Researcher: What surface does this nanobody cover on its target, a lasso peptide biosynthesis chaperone of the PqqD family from Oscillatoriales? These are the starting sequences.

Target: MITQQSVVTIAPDRLASELEGEMVVLDLKSGAYYGLNEVGTDIWKAIEEPKSVSEVIEIVVTKYDVEKEQCKQDTIALLQELEATGLIEVKDAAMA

Nanobody: EVQLVESGGGLVQAGGSLRLSCVASGIAGLSLDMAWYRQPPGNERDWVATIRPRIKGYADSVKGRFTVSRDNAKNTLYLQMNSLEPEDTATYYCWDDGRKIWGQGTLVTVSS

In silico complex, binder last:
Amino acid sequence: MITQQSVVTIAPDRLASELEGEMVVLDLKSGAYYGLNEVGTDIWKAIEEPKSVSEVIEIVVTKYDVEKEQCKQDTIALLQELEATGLIEVKDAAMA
Amino acid sequence: EVQLVESGGGLVQAGGSLRLSCVASGIAGLSLDMAWYRQPPGNERDWVATIRPRIKGYADSVKGRFTVSRDNAKNTLYLQMNSLEPEDTATYYCWDDGRKIWGQGTLVTVSS
Repeated sequence: MITQQSVVTIAPDRLASELEGEMVVLDLKSGAYYGLNEVGTDIWKAIEEPKSVSEVIEIVVTKYDVEKEQCKQDTIALLQELEATGLIEVKDAAMA
Repeated sequence: EVQLVESGGGLVQAGGSLRLSCVASGIAGLSLDMAWYRQPPGNERDWVATIRPRIKGYADSVKGRFTVSRDNAKNTLYLQMNSLEPEDTATYYCWDDGRKIWGQGTLVTVSS
């Protein structure tokens, strides 16, 4: 379960390249390709180094000038998509 | 109860194109997380493409040739298949990941 205290990292063996504002991520093990939308691209770039979910939310809030609660919900949903796709790993802060 | 029905398969020459459709019945329609798989004759069912609200994914074997999309108003998932090759011959299945159900499959045959 992803919470604001969770720490997210990019899964191993992923290569990413940005084209025209959208990120394309290659899974080196399977050769699968994933396209991320504009917000997903920004989040991917933010977590190239491990970050807490709260840190990611602040980066997105700052860039898009949106209400914090709405931004929090959208960011968590996208991180859940990334986790479900296997592109990131999520670590509970209490365990770290 | 939700059922998935694929259509659009058939016989096509190599280099040709087909568009597959998967229509969800029932009140809820398609889940947010949908996928296409294919099963070549005599082989296992292989992942082809995934569509989520903010992410699309494709297997290496179909990159640049196949495009997944959806139309929520019609409760329909699509797979546009271009530059088809004989190796694309398979029964194509729609997968609803939220409900864990398969469609019936539609056969695509690509001749050389």

Modeller: It covers a strand, target G31 to L36, and the neighbouring helix face bearing L78, E81 and T85. The binder's CDR2 makes most of the contacts, with help from framework residues W47, D60 and K63. Numbering is sequential along each chain and follows no antibody scheme. All the structures and binding effects we discuss are computed predictions, not measurements.

Researcher: What does P53L do in the binder's CDR2?

Modeller: It is predicted to be strongly deleterious. P53 rests against E81 on the target helix, whereas the leucine mutant has no reliable docked arrangement. Proline restricts the backbone, so its ring may help hold the loop in shape.

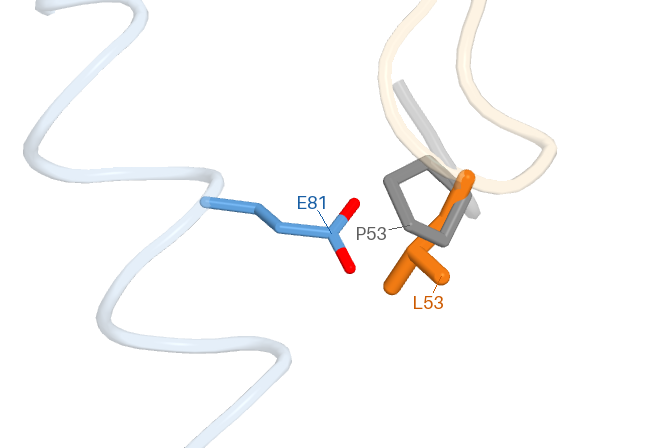
P53L overlaid on the parent pose near target E81, with the old side chain gray, the new one orange and target residues blue. These views use one predicted model apiece and draw its polar contacts as dashes; the text goes by what most predictions agree on, which may be fewer bonds.

Researcher: And P53F?

Modeller: Phenylalanine is also predicted to be strongly deleterious. The proline's contact with target E81 gives way to an uncertain placement of the binder. A larger hydrophobic group apparently cannot substitute for proline's compact shape and backbone constraint.

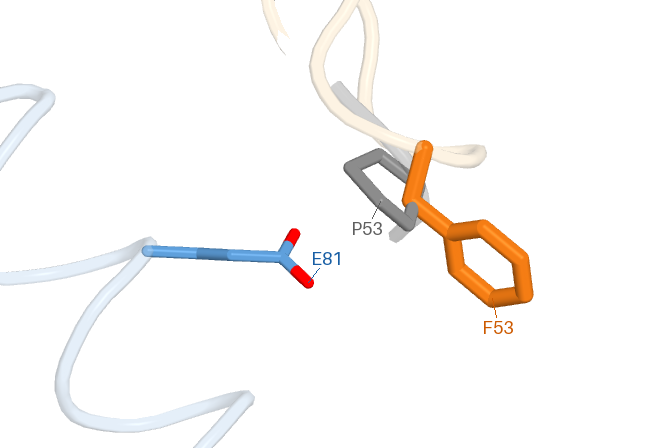
P53F overlaid on the parent pose near target E81.

Researcher: What about K56P, further along CDR2?

Modeller: The prediction is strongly deleterious. K56 forms a backbone-to-backbone hydrogen bond with target G35, and the mutant cannot be placed with confidence. Proline lacks an amide hydrogen and fits poorly into paired strands, which probably disrupts this pairing.

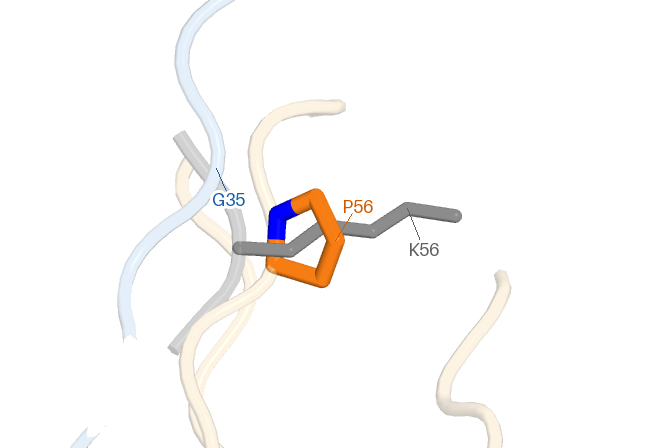
K56P overlaid on the parent pose near target G35.

Researcher: How do P53K and I55K fare together?

Modeller: Together they are predicted to be highly deleterious. Besides P53's contact with target E81, the parent sequence has I55 nestled among target Y34, L36, E81 and L82, between strand and helix. The mutant has no dependable binding mode. Burying lysine in that largely hydrophobic spot could be costly, but the two mutations cannot be judged separately here.

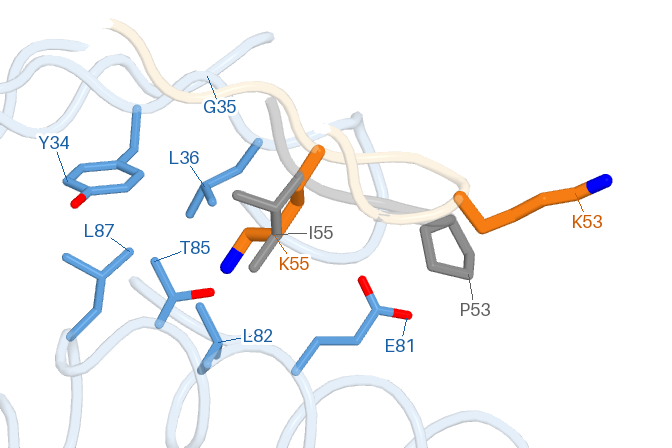
P53K and I55K overlaid on the parent pose near target Y34, L36, E81 and L82.

Researcher: What happens with D33I in the binder's CDR1?

Modeller: It is predicted to be deleterious. Neither aspartate nor isoleucine touches the target consistently. Elsewhere, binder W47 loses contact with target Y34, and binder R52 with target E81. The effect seems indirect, and the contacts do not reveal its route.

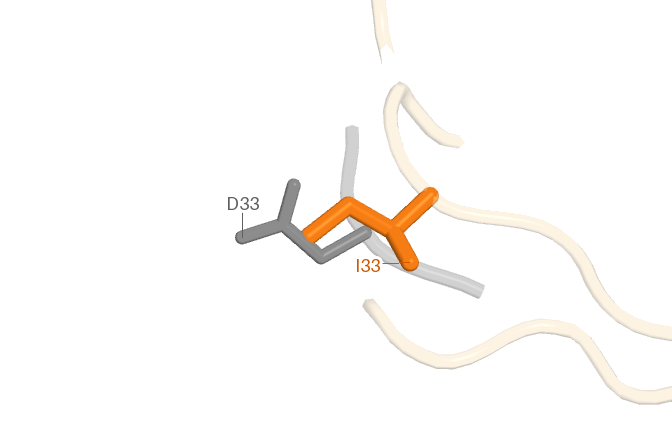
D33I in the binder, with no target residue close enough to be drawn.

Researcher: And R52M, in CDR2?

Modeller: This mutation is predicted to be beneficial, and the mutant becomes the parent sequence. R52 lies against target E81 and A84 and hydrogen-bonds to T85. Methionine gives up that bond and the A84 contact, settling against E81 and T85. A flexible, uncharged chain may suit this helix face because it covers the surface without a charge to strip of water.

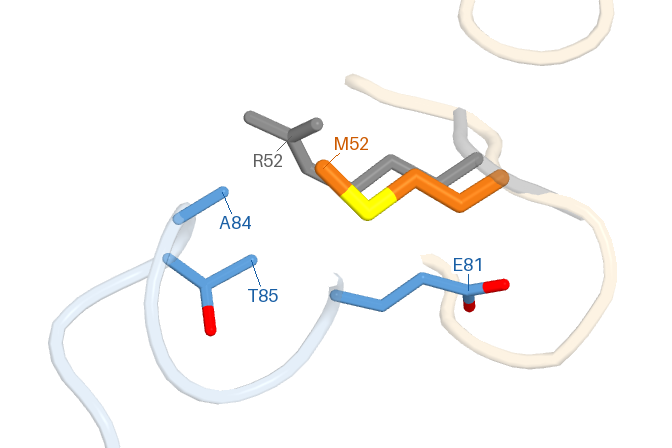
R52M beside target E81, A84 and T85.

Researcher: What comes of M52H with Y58V?

Modeller: The pair is predicted to be strongly deleterious. In the parent sequence, M52 meets the target helix, while Y58 leans on target Y33 and hydrogen-bonds to it through the backbone. No convincing complex emerges for the mutant. Histidine is less pliable than methionine and valine covers less than tyrosine, so either could be responsible.

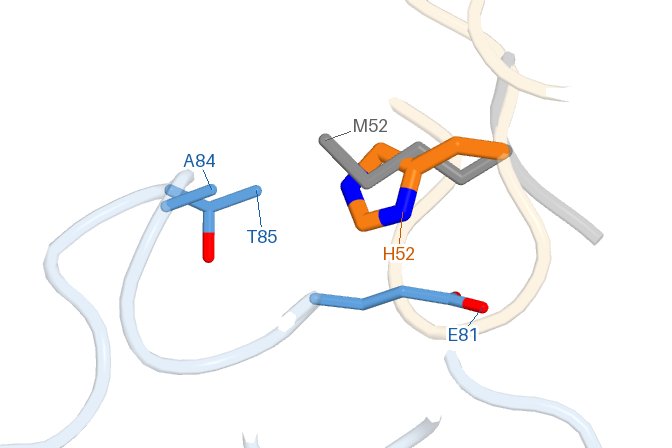
M52H overlaid on the parent pose near target E81, A84 and T85.

Researcher: How about G57I, also in CDR2?

Modeller: Isoleucine there is predicted to be severely deleterious. G57 only grazes target Y33 and Y34, and the mutant's position on the target is unresolved. A bulky, branched side chain may crowd the paired backbones on either side.

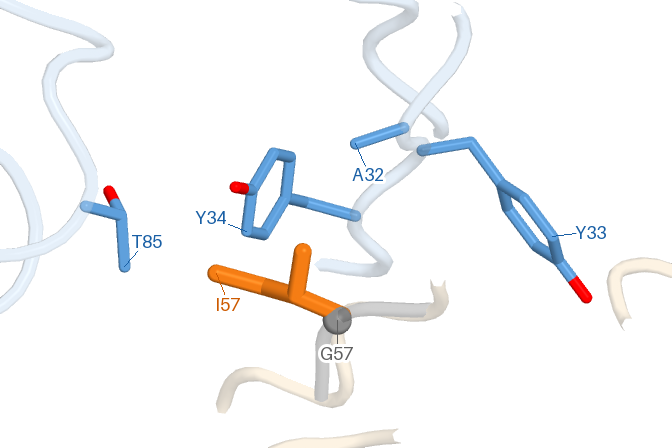
G57I overlaid on the parent pose near target A32, Y33, Y34 and T85.

Researcher: What does I55Y do?

Modeller: It is predicted to be strongly deleterious. Isoleucine fits among target Y34, L36, E81 and L82, but tyrosine yields no trustworthy fit. Its long, rigid ring and polar tip probably exceed what this pocket can accommodate.

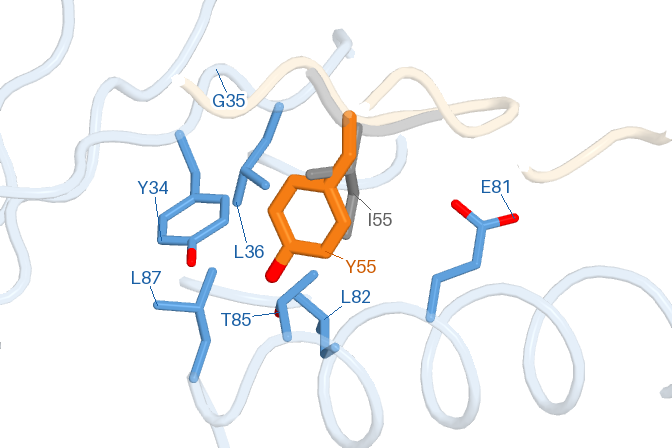
I55Y overlaid on the parent pose near target Y34, L36, E81 and L82.

Researcher: And I55T?

Modeller: That too is predicted to be strongly deleterious, and isoleucine's pocket contacts give way to uncertain docking. Threonine keeps the branching, but it is shorter and brings a hydroxyl toward the target's leucines. The pocket seems to need both the right size and a nonpolar surface.

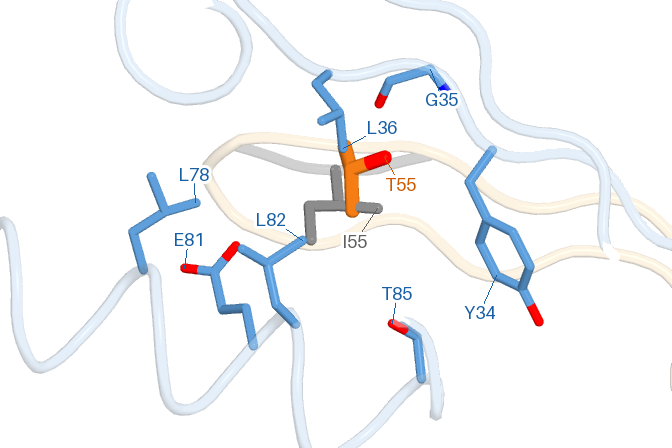
I55T overlaid on the parent pose near target Y34, L36, L78, E81 and L82.

Researcher: What is the effect of Y58W?

Modeller: The predicted effect is beneficial, so W58 joins the parent sequence. Tyrosine contacts only target Y33. Tryptophan keeps that contact and the backbone hydrogen bond while spreading over target V24, Y34 and G35. Its broader ring plausibly covers the strand better, especially where glycine leaves room.

Other contacts shift too. Binder I55 gains a backbone hydrogen bond to target E81, and binder D60 moves from target G31 to Y33. Binder W47 loses touch with target Y34, and binder R54 loses its backbone bond with target N37.

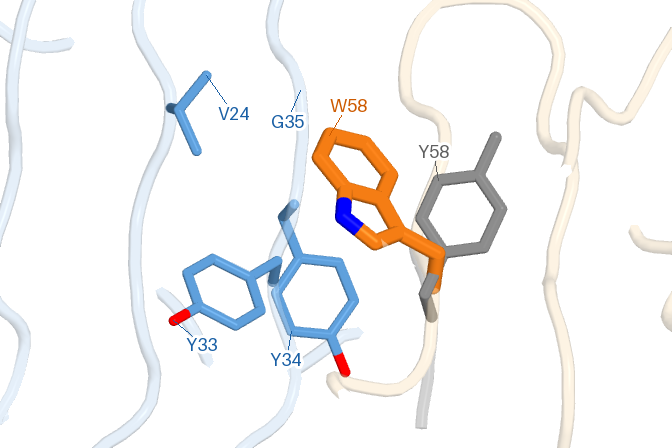
Y58W beside target V24, Y33, Y34 and G35.

Researcher: What about G57S?

Modeller: Serine is predicted to be strongly beneficial and is carried forward. Where glycine merely brushes the target's tyrosines, S57 sits against target Y34, and binder K63 gains a hydrogen bond to target Y33. Serine may fill a small gap and steady the backbone without the crowding suspected for isoleucine.

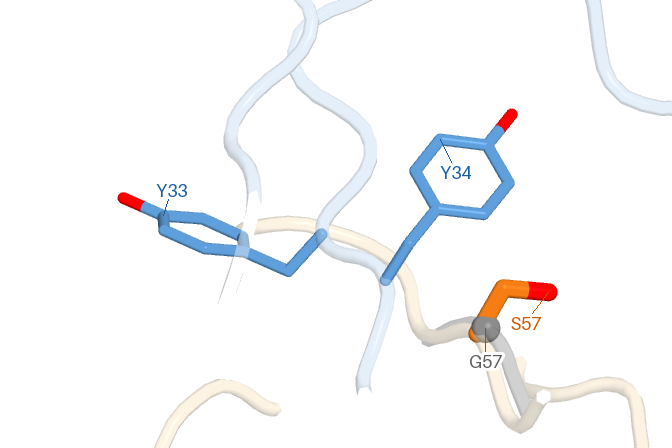
G57S beside target Y33 and Y34.

Researcher: On that parent sequence, how do P53F and I55T behave together?

Modeller: They are predicted to be strongly deleterious. The mutant replaces both the proline against target E81 and the isoleucine in the pocket, and it has no credible docked structure. Each mutation was already unfavorable alone, and combining them on this background brings no rescue.

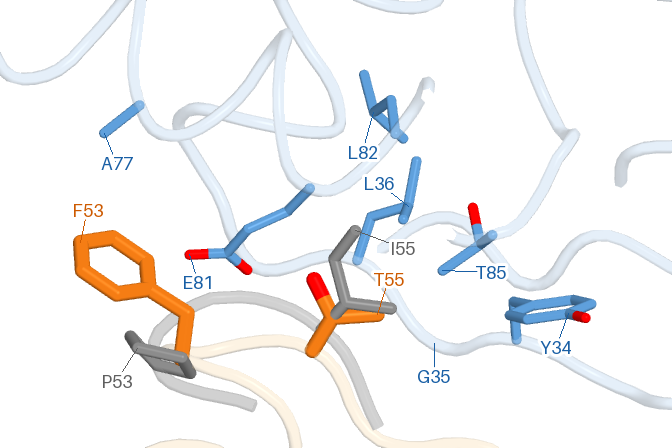
P53F and I55T overlaid on the parent pose near target Y34, L36, E81 and L82.

Researcher: What does I55Y do with W58 and S57 present?

Modeller: It is still predicted to be highly deleterious. I55 retains its contacts with target Y34, L36, E81 and L82 in the parent sequence, while the tyrosine mutant again lacks a settled placement. The neighbouring changes apparently make no room for the ring.

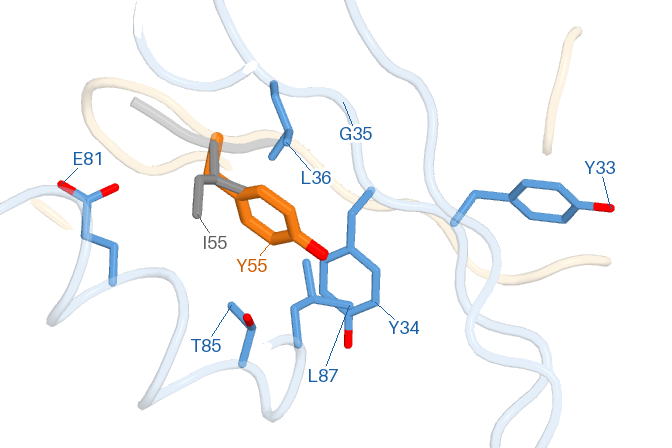
I55Y overlaid on the updated parent pose near target Y34, L36, E81 and T85.

Researcher: And M52K?

Modeller: The mutation is predicted to be strongly deleterious. Methionine lies snugly against target E81 and T85, which lysine hardly reaches. A nearby glutamate does not guarantee a salt bridge, and lysine may prefer to stay in water. Charge is unlikely to be the whole explanation, since the original arginine did contact this helix.

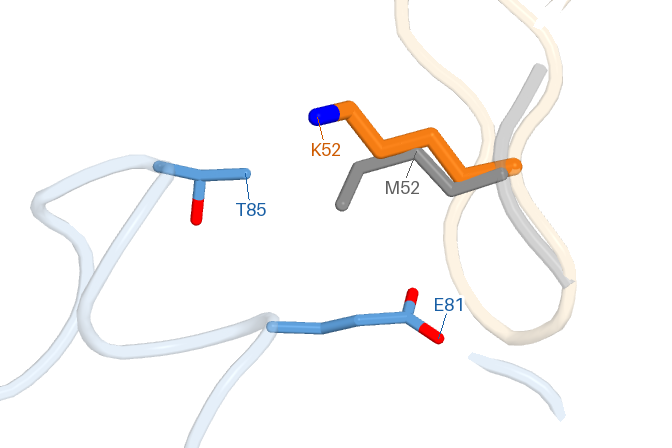
M52K beside target E81 and T85.

Researcher: What about I55T with W58Y?

Modeller: This combination is predicted to be strongly deleterious. It removes the pocket isoleucine and the tryptophan spanning target V24, Y33, Y34 and G35, leaving the binding mode undetermined. I55T alone had a similar outcome earlier, so it could suffice, although returning to tyrosine may add to the loss.

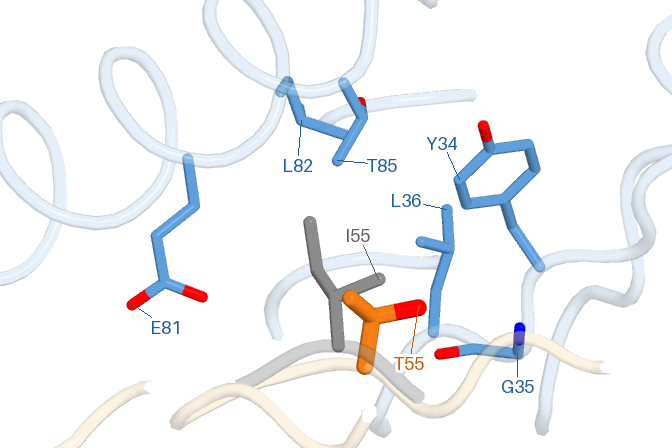
I55T overlaid on the parent pose near target Y34, L36, E81 and L82.

Researcher: How does the binder fare with D33T and R54N?

Modeller: The pair is predicted to be beneficial, and both enter the parent sequence. Binder position 33 still makes no steady target contact. In CDR2, R54 touches target L78 and forms a salt bridge with E81. N54 gives up the salt bridge but keeps the L78 contact and the backbone bond to E81. It adds hydrogen bonds to target N37 and E81 and restores backbone pairing with N37, while binder D60 loses a hydrogen bond to target Y33.

A short amide, able to donate and accept hydrogen bonds, seems suited to this polar corner. Neither mutation appears alone, however, so the gain belongs to the pair.

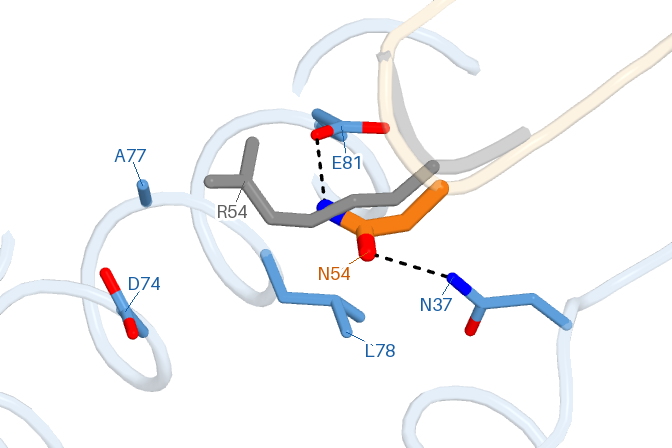
R54N beside target N37, L78 and E81.

Researcher: What does S57T do?

Modeller: It is predicted to be deleterious. Threonine keeps serine's contact with target Y34 and adds a hydrogen bond to the backbone of target Y33. Binder D60 also regains its bond to Y33, but binder M52 loses contact with target E81. The extra methyl may nudge the loop in a tight space, at a cost the added bonds do not repay.

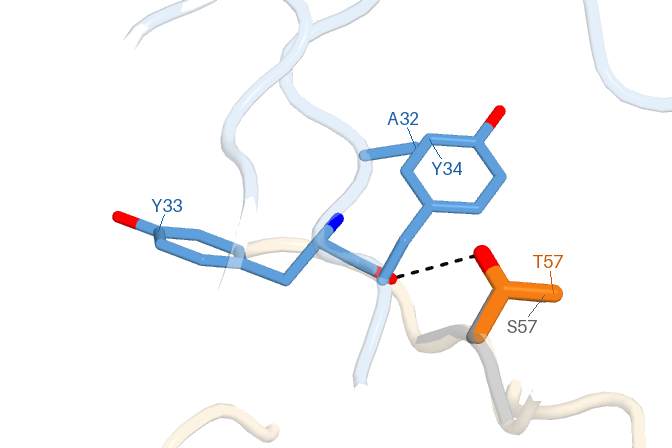
S57T beside target A32, Y33 and Y34.

Researcher: And N54Y?

Modeller: Tyrosine is predicted to be deleterious here. It lies along target A77, L78 and E81 and keeps the backbone bond to E81, but loses all of asparagine's interactions with target N37 and its other hydrogen bond to E81. Binder D60 recovers its bond to target Y33. Extra helix coverage seems a poor exchange for asparagine's polar network.

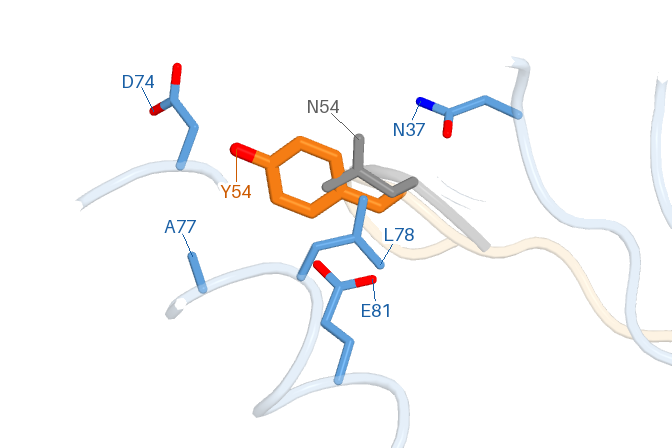
N54Y beside target N37, A77, L78 and E81.

Researcher: Which design comes out best overall?

Modeller: The one carrying D33T, R52M, R54N, G57S and Y58W. It has a confidently modelled interface and is predicted to bind far better than the starting nanobody.

Final sequence: EVQLVESGGGLVQAGGSLRLSCVASGIAGLSLTMAWYRQPPGNERDWVATIMPNIKSWADSVKGRFTVSRDNAKNTLYLQMNSLEPEDTATYYCWDDGRKIWGQGTLVTVSS

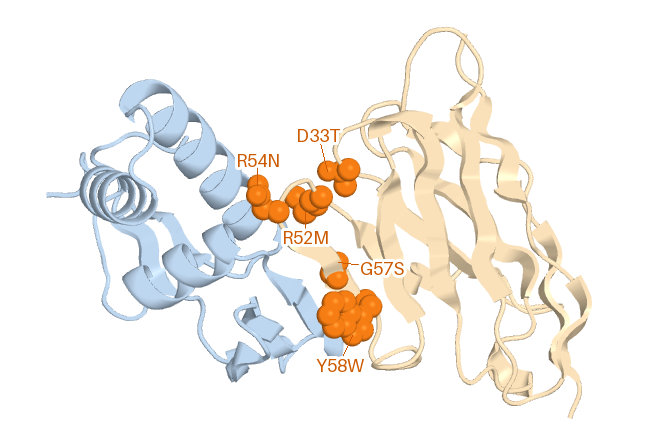
The final complex, with the target pale blue, the binder pale orange and side chains that differ from the start as orange spheres.

Researcher: So what does this target want from a binder?

Modeller: The predictions favor a CDR2 that pairs with the target strand while fitting closely against the helix. Binder N54, K56 and W58 make backbone bonds with target N37, G35 and Y33, respectively. Binder W47, D60 and K63 support them from the framework, at target A32 and Y33.

Toward the helix, the favored binder residues are flexible, nonpolar methionine at 52, proline at 53 and isoleucine at 55, filling the pocket by target Y34, L36 and L82. Asparagine at 54 links target N37 and E81, though its predicted benefit is known only alongside binder T33. Along the strand, position 57 favors a small serine and 58 a broad tryptophan.

The predictions argue against lysine at binder position 52, leucine or phenylalanine at 53, tyrosine at 54, tyrosine or threonine at 55, proline at 56, branched side chains at 57 and isoleucine at 33. Throughout, they favor a close fit over simply adding bulk, charge or hydrogen bonds.